The target was the addiction module antidote protein, HigA family, from Betaproteobacteria.

Target sequence: MNALNHPHPGLILREDVIVPLGLTVGDAVEKLGMSRTAFSRVINAKAGISPDLAIRLETAGISSARFWIALQAEYDLEKAKQHKQPKVARLMVKPALT

Starting nanobody binder, numbered sequentially along the chain: QVQLQESGGGLVQPGGSLRLSCAASGFPFKFYNMYWVRQAPEKGLEWVSTIIAEDGSTYYKDSVKGRFTVSRDNAKNTLYLQMNSLKPEDAAQYYCAKGPILPGSNPGSLSNIDYRGQGTQVTVSS

Predicted structure:
């Protein structure tokens, strides 16, 4: 779990799915059809959950692909908000509510 | 850094109603299954209700079915328990709880829970 708000989705996959199911990395990669190196990077928070992995997790019966893609997208958005953004002008010319 | 803060408990007469709230922070709330559990004095922890994040399915302990309704507002990171027709046996400390994304095969299992709040007291006077 990271220190701020949301843990990296790869750590969620490890702690909430892989560990509770008692799967080794070897078992997991065999069932998911991916390389050990690629999977290890995900569960060690060195890579995000790709759409391909999200589809494979759904096929393997672990939530839906949309669930995993959304989880990753919210993490990425939160990480991006940690950086200072430049001043951005509105693309719409009319006043916005709130 | 997971925080769950329950509120809305109090004293009611039998047949009365209460609505509990649970404010959540420190985790991506909308992706997690959420639970209500309770503990009466000198008794063990008891599962009450579950709401599943992915499809919104709800599950209830048999003794509260038809009287309690669990719901959530993902925009406000808040879990609710509407309790109607309260009985003396419902008196307990009520806890909001979260589990991992992939729960066990039984949505009513206490083993699904990895964190709970400090609770809010519900007292039903006769």

All structures and binding outcomes here were computed, and none was measured in an experiment.

## Trial 1: positions 31 and 100

The first edits were p.Phe31Tyr + p.Pro100Ile. Binder Phe31, in the CDR1 loop, lay against target helix residues Phe67, Ala70, Leu71 and Glu74, while binder Pro100, in CDR3, touched target Asp16. With these edits, predicted recognition deteriorated, so the starting design remained the parent sequence. No reliable binding pose emerged. Tyrosine's hydroxyl may have suited that largely nonpolar patch poorly, but either edit could have been responsible.

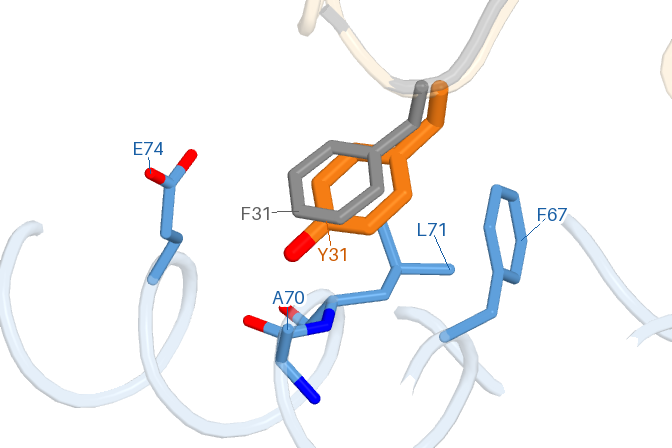
The p.Phe31Tyr edit is overlaid on the parent pose, with the old side chain gray, the new one orange, and target Phe67, Ala70, Leu71 and Glu74 blue. Here and below, any dashes link polar atoms that lie close in one sampled model; some don't hold up in repeat predictions, and the text doesn't count them.

## Trial 2: positions 31 and 102

Next, p.Phe31Lys + p.Leu102Ile replaced the same ring and the CDR3 leucine that met target Val17, Leu21 and Ile62. The binder was now predicted to bind less readily. It could not be placed with confidence, perhaps because burying lysine's charge is costly, though isoleucine's shape may also have mattered.

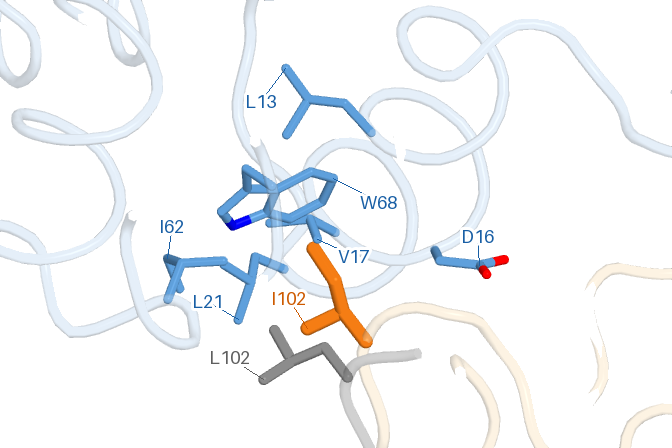
Overlaid on the parent pose, p.Leu102Ile appears with target Val17, Leu21 and Ile62.

## Trial 3: positions 33 and 100

In p.Asn33Asp + p.Pro100Gln, the outgoing CDR1 asparagine had no steady partner, and the proline touched target Asp16. Predicted engagement was reduced relative to the parent sequence. The pose was uncertain, but added negative charge plausibly suited this acidic site poorly.

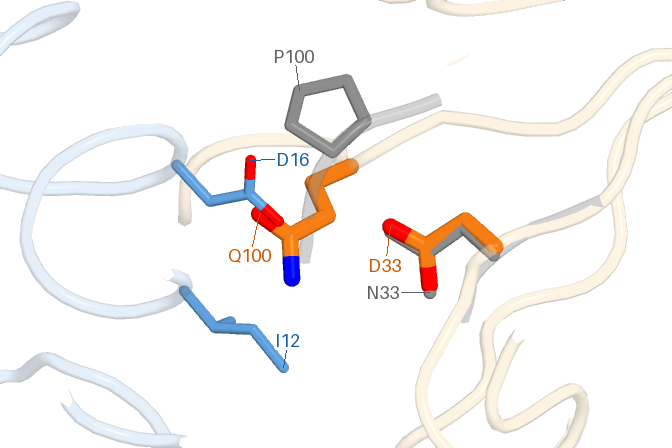
Overlaid on the parent pose, p.Asn33Asp + p.Pro100Gln appears with target Ile12 and Asp16.

## Trial 4: positions 54 and 101

The pair p.Glu54His + p.Ile101Val altered two loops. Binder Glu54, in CDR2, hydrogen-bonded to target Ser64. Binder Ile101, in CDR3, touched target Ile12, Asp16 and Phe67, and its backbone hydrogen-bonded to that aspartate. Modelled binding was probably looser. No dependable pose resulted; the shorter valine may have left space unfilled.

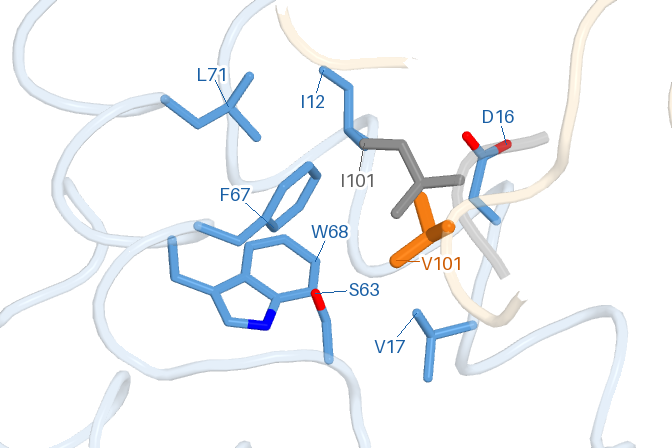
The p.Ile101Val edit is shown with target Ile12, Asp16 and Phe67.

## Trial 5: position 100

Alone, p.Pro100Thr replaced the proline resting on target Asp16. It boosted predicted binding and was carried forward.

Threonine only grazed that aspartate, but binder Lys98 gained a salt bridge to it, and binder Pro28 reached target Ile12 and Leu71. Binder Glu54 lost a hydrogen bond to target Ser64, while binder Ile101 lost its backbone hydrogen bond and its contact with target Ile12. Removing proline's backbone constraint may have let the interface resettle. Isoleucine and glutamine had also removed it, so their side chains or accompanying edits presumably outweighed any benefit.

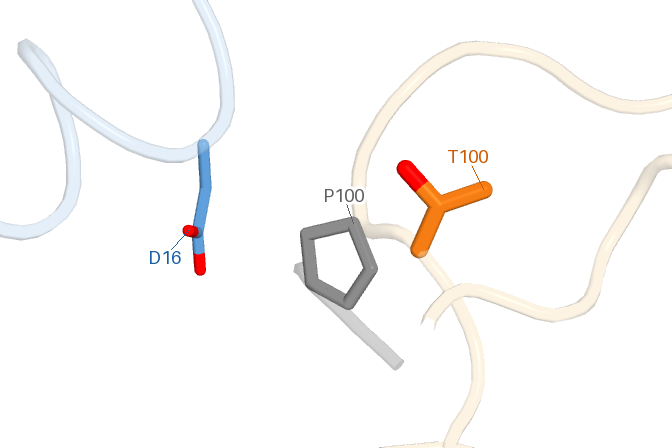
The p.Pro100Thr edit is shown with target Asp16.

## Trial 6: positions 98 and 101

Then p.Lys98Tyr + p.Ile101Phe replaced the salt-bridging CDR3 lysine and the isoleucine now nestled against target Asp16, Val17, Phe67 and Trp68. Predicted recognition deteriorated sharply. No trustworthy pose remained, with lost charge pairing and aromatic crowding both possible causes.

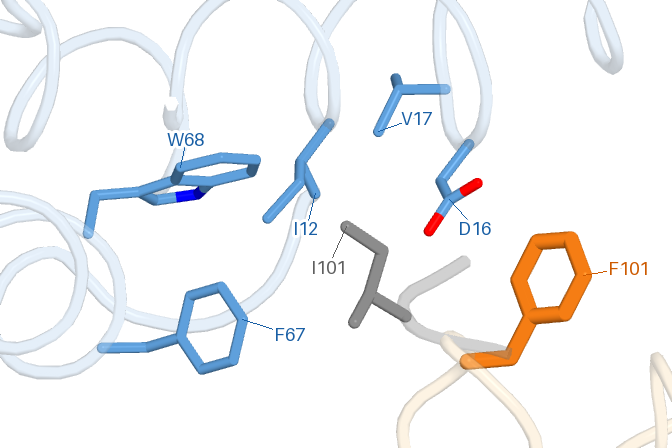
Overlaid on the parent pose, p.Ile101Phe appears with target Val17, Phe67 and Trp68.

## Trial 7: position 102

This time p.Leu102Ile came alone, changing the leucine that touched target Val17 and Leu21. The binder was expected to bind less readily. Isoleucine met target Ile62 instead, and binder Ile101 lost target Val17. Because leucine and isoleucine are isomers, branching nearer the backbone probably spoiled the fit.

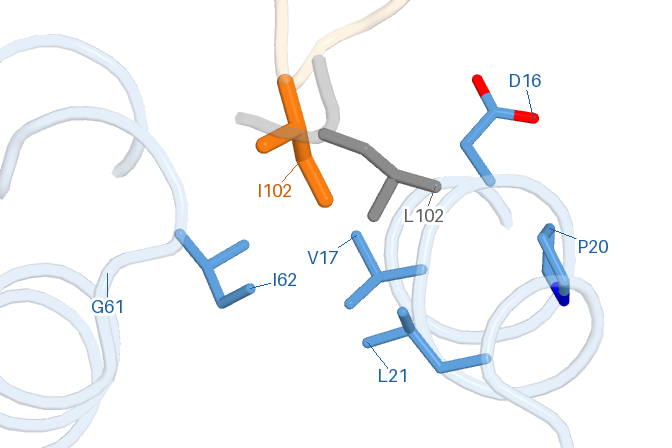
The p.Leu102Ile edit is shown with target Val17, Leu21 and Ile62.

## Trial 8: positions 102 and 103

In p.Leu102Ile + p.Pro103Phe, that swap was joined by replacement of a CDR3 proline touching target Ile62. Computed engagement fell relative to the parent sequence. Binder Ile102 met target Asp16, Val17 and Pro20, while binder Phe103 found no lasting partner. Contacts gained elsewhere apparently did not offset the altered packing and the loss of binder Lys98's salt bridge.

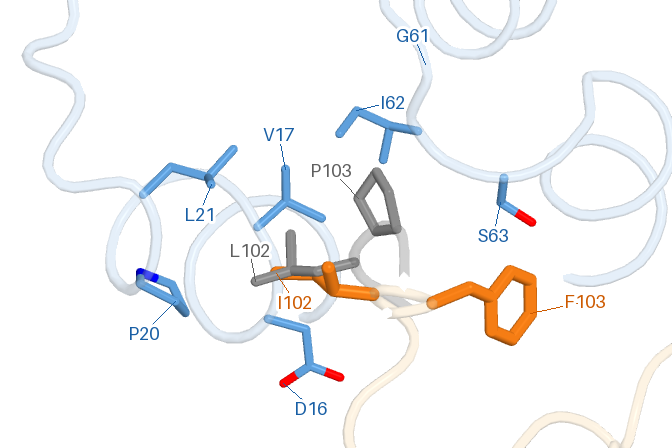
The pair p.Leu102Ile + p.Pro103Phe is shown with target Val17, Pro20 and Ile62.

## Trial 9: positions 31 and 102

The edits p.Phe31His + p.Leu102Lys replaced the ring on the target's Phe67 helix and the leucine against target Val17 and Leu21. Predicted binding was much looser. The binder had no convincing placement, plausibly because both hydrophobic patches were offered polar partners.

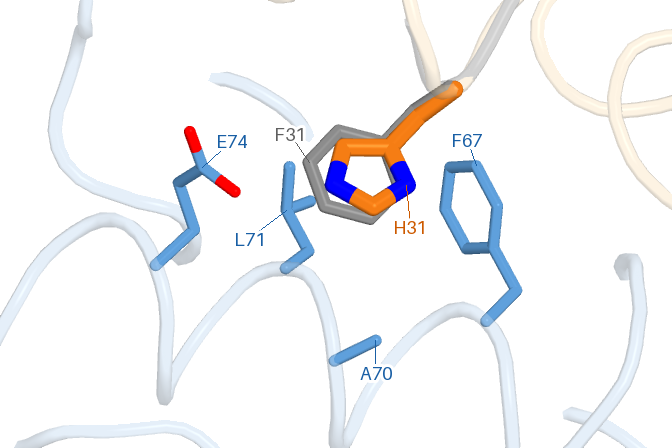
Overlaid on the parent pose, p.Phe31His appears with target Phe67, Ala70, Leu71 and Glu74.

## Trial 10: positions 32 and 98

Both residues changed by p.Tyr32Arg + p.Lys98Leu held target Asp16, the CDR1 tyrosine by a hydrogen bond and the lysine by a salt bridge. The pair greatly reduced predicted binding. The pose became unreliable, suggesting that a positive charge at another position could not replace those well-placed partners.

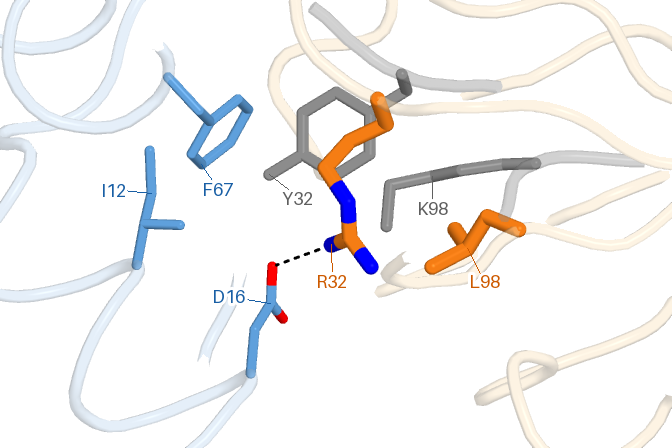
The pair p.Tyr32Arg + p.Lys98Leu is shown with target Ile12, Asp16 and Phe67.

## Trial 11: positions 26 and 101

Before p.Gly26Arg + p.Ile101Leu, the CDR1 glycine brushed target Asn5 and Pro7, and the isoleucine touched target Asp16, Val17, Phe67 and Trp68. Predicted recognition improved, and both edits entered the parent sequence. Binder Arg26 made a backbone hydrogen bond to target Asn5, while leucine kept isoleucine's partners. Either the new bond or a subtly better fit could have helped.

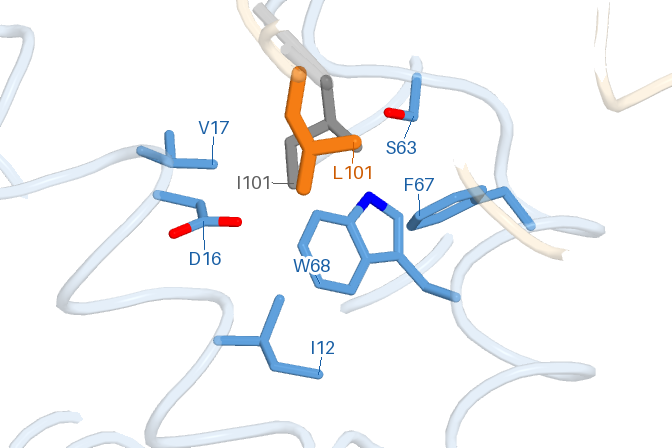
The p.Ile101Leu edit is shown with target Asp16, Val17, Phe67 and Trp68.

## Trial 12: position 26

The edit p.Arg26Ser replaced the arginine bonded to target Asn5. The binder was predicted to bind less readily. Serine only skimmed target Ala3 and Asn5. Since the lost bond used the binder's backbone, arginine's advantage may have lain in positioning the loop.

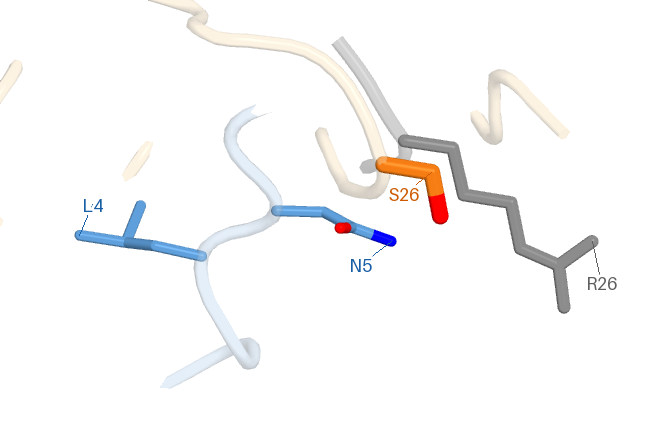
The p.Arg26Ser edit is shown with target Leu4 and Asn5.

## Trial 13: positions 105 and 114

In CDR3, p.Ser105Pro + p.Asp114Asn replaced a serine without steady target contact and an aspartate close to the like-charged target Asp16. Predicted engagement improved relative to the parent sequence, and both edits were kept.

Binder Asn114 hydrogen-bonded to target Asp16, and binder Tyr32 and Thr100 settled against it. The threonine also reached target Pro20, although binder Leu101 lost target Val17. Exchanging repulsion for a hydrogen bond was the likeliest explanation, but binder Pro105, though it lacked a partner, might have stiffened the loop.

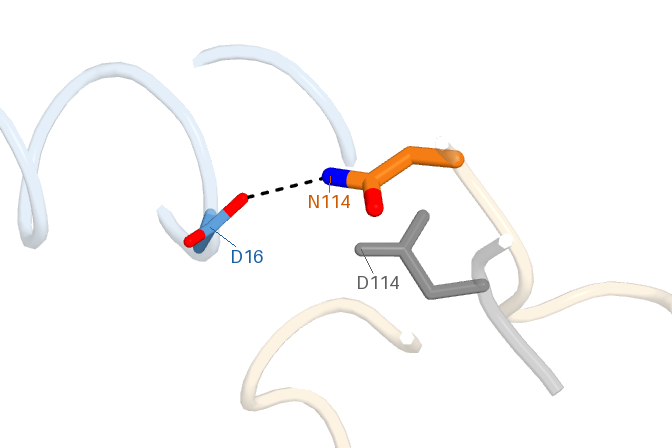
The p.Asp114Asn edit is shown with target Asp16.

## Trial 14: positions 26 and 101

The pair p.Arg26Gly + p.Leu101Ala shortened two side chains. The arginine's backbone bonded to target Asn5; the leucine touched target Asp16, Phe67 and Trp68 and shared a backbone hydrogen bond with that aspartate. Modelled binding was far looser. Glycine kept its bond, but alanine touched only target Asp16, and binder Tyr115 lost its hydrogen bond to target Glu15. Lost packing against the aromatic rings probably mattered, although that edit was not isolated.

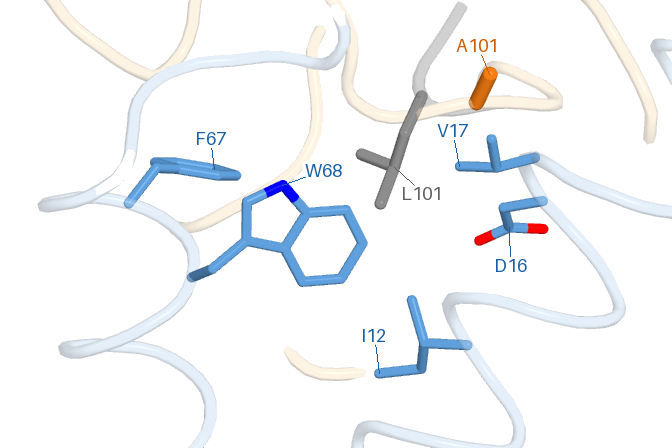
The p.Leu101Ala edit is shown with target Asp16, Phe67 and Trp68.

## Trial 15: positions 32 and 100

Next, p.Tyr32Leu + p.Thr100Trp replaced the tyrosine hydrogen-bonded to target Asp16 and the threonine against target Asp16 and Pro20. These edits severely reduced predicted binding. No clear pose emerged; leucine lacked the bonding hydroxyl, and tryptophan may have been too bulky.

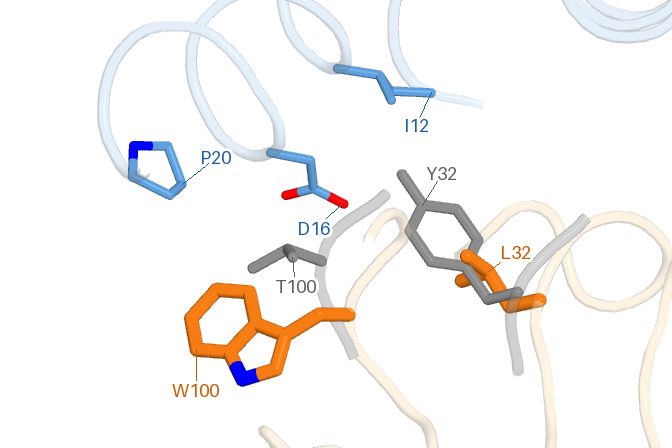
The pair p.Tyr32Leu + p.Thr100Trp is shown with target Ile12, Asp16 and Pro20.

## Trial 16: positions 31 and 101

The edits p.Phe31Tyr + p.Leu101Trp enlarged two side chains touching target Phe67 and its neighbours. Predicted recognition deteriorated greatly. The binder could not be reliably positioned, possibly because of a buried hydroxyl, an oversized ring, or both.

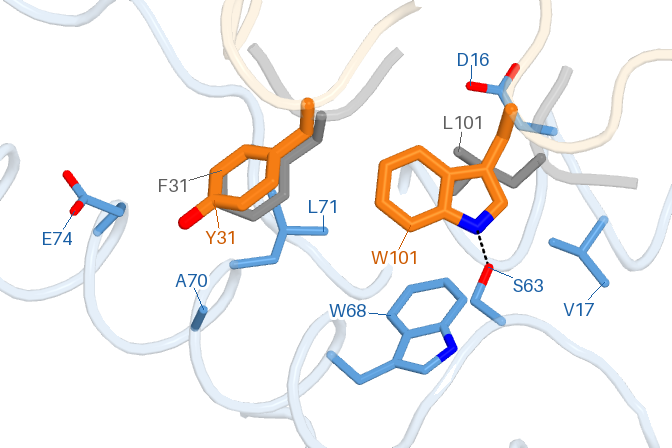
The pair p.Phe31Tyr + p.Leu101Trp is shown with target Val17, Trp68, Leu71 and Glu74.

## What this target wanted

The best design carried p.Gly26Arg + p.Pro100Thr + p.Ile101Leu + p.Ser105Pro + p.Asp114Asn and was predicted to bind far better than the starting design.

Final sequence: QVQLQESGGGLVQPGGSLRLSCAASRFPFKFYNMYWVRQAPEKGLEWVSTIIAEDGSTYYKDSVKGRFTVSRDNAKNTLYLQMNSLKPEDAAQYYCAKGTLLPGPNPGSLSNINYRGQGTQVTVSS

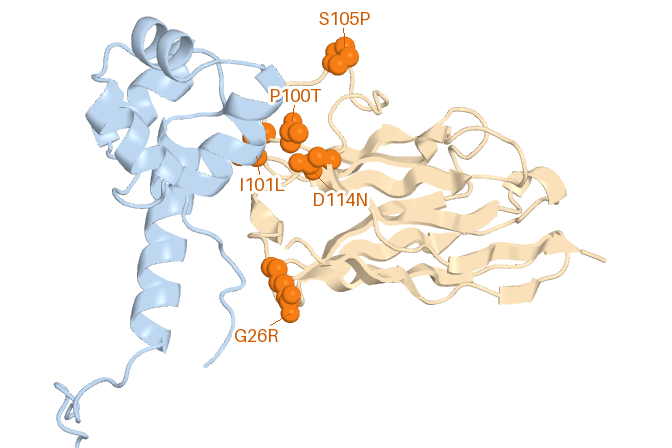
The final complex shows the target in pale blue, the binder in pale orange and the changed side chains as orange spheres.

The predictions favored closely fitted hydrophobic side chains on the binder: Phe31 against target Phe67, Ala70 and Leu71; Leu101 against target Phe67 and Trp68; and Leu102 against target Val17, Pro20 and Leu21. They also favored surrounding target Asp16 with the binder's positive Lys98, hydrogen-bonding Tyr32 and Asn114, and small Thr100. In the final model, the backbones of binder Arg26 and Phe27 held target Asn5, binder Lys30 paired with target Glu74, and binder Tyr115 bonded to target Glu15.

On the binder, the predictions disfavored isoleucine at 102 and serine at 26, each tested alone. Paired edits argued less directly against polar groups at 31 or 102, smaller or aromatic residues at 101, bulk at 100, and adding negative charge or removing partners around target Asp16.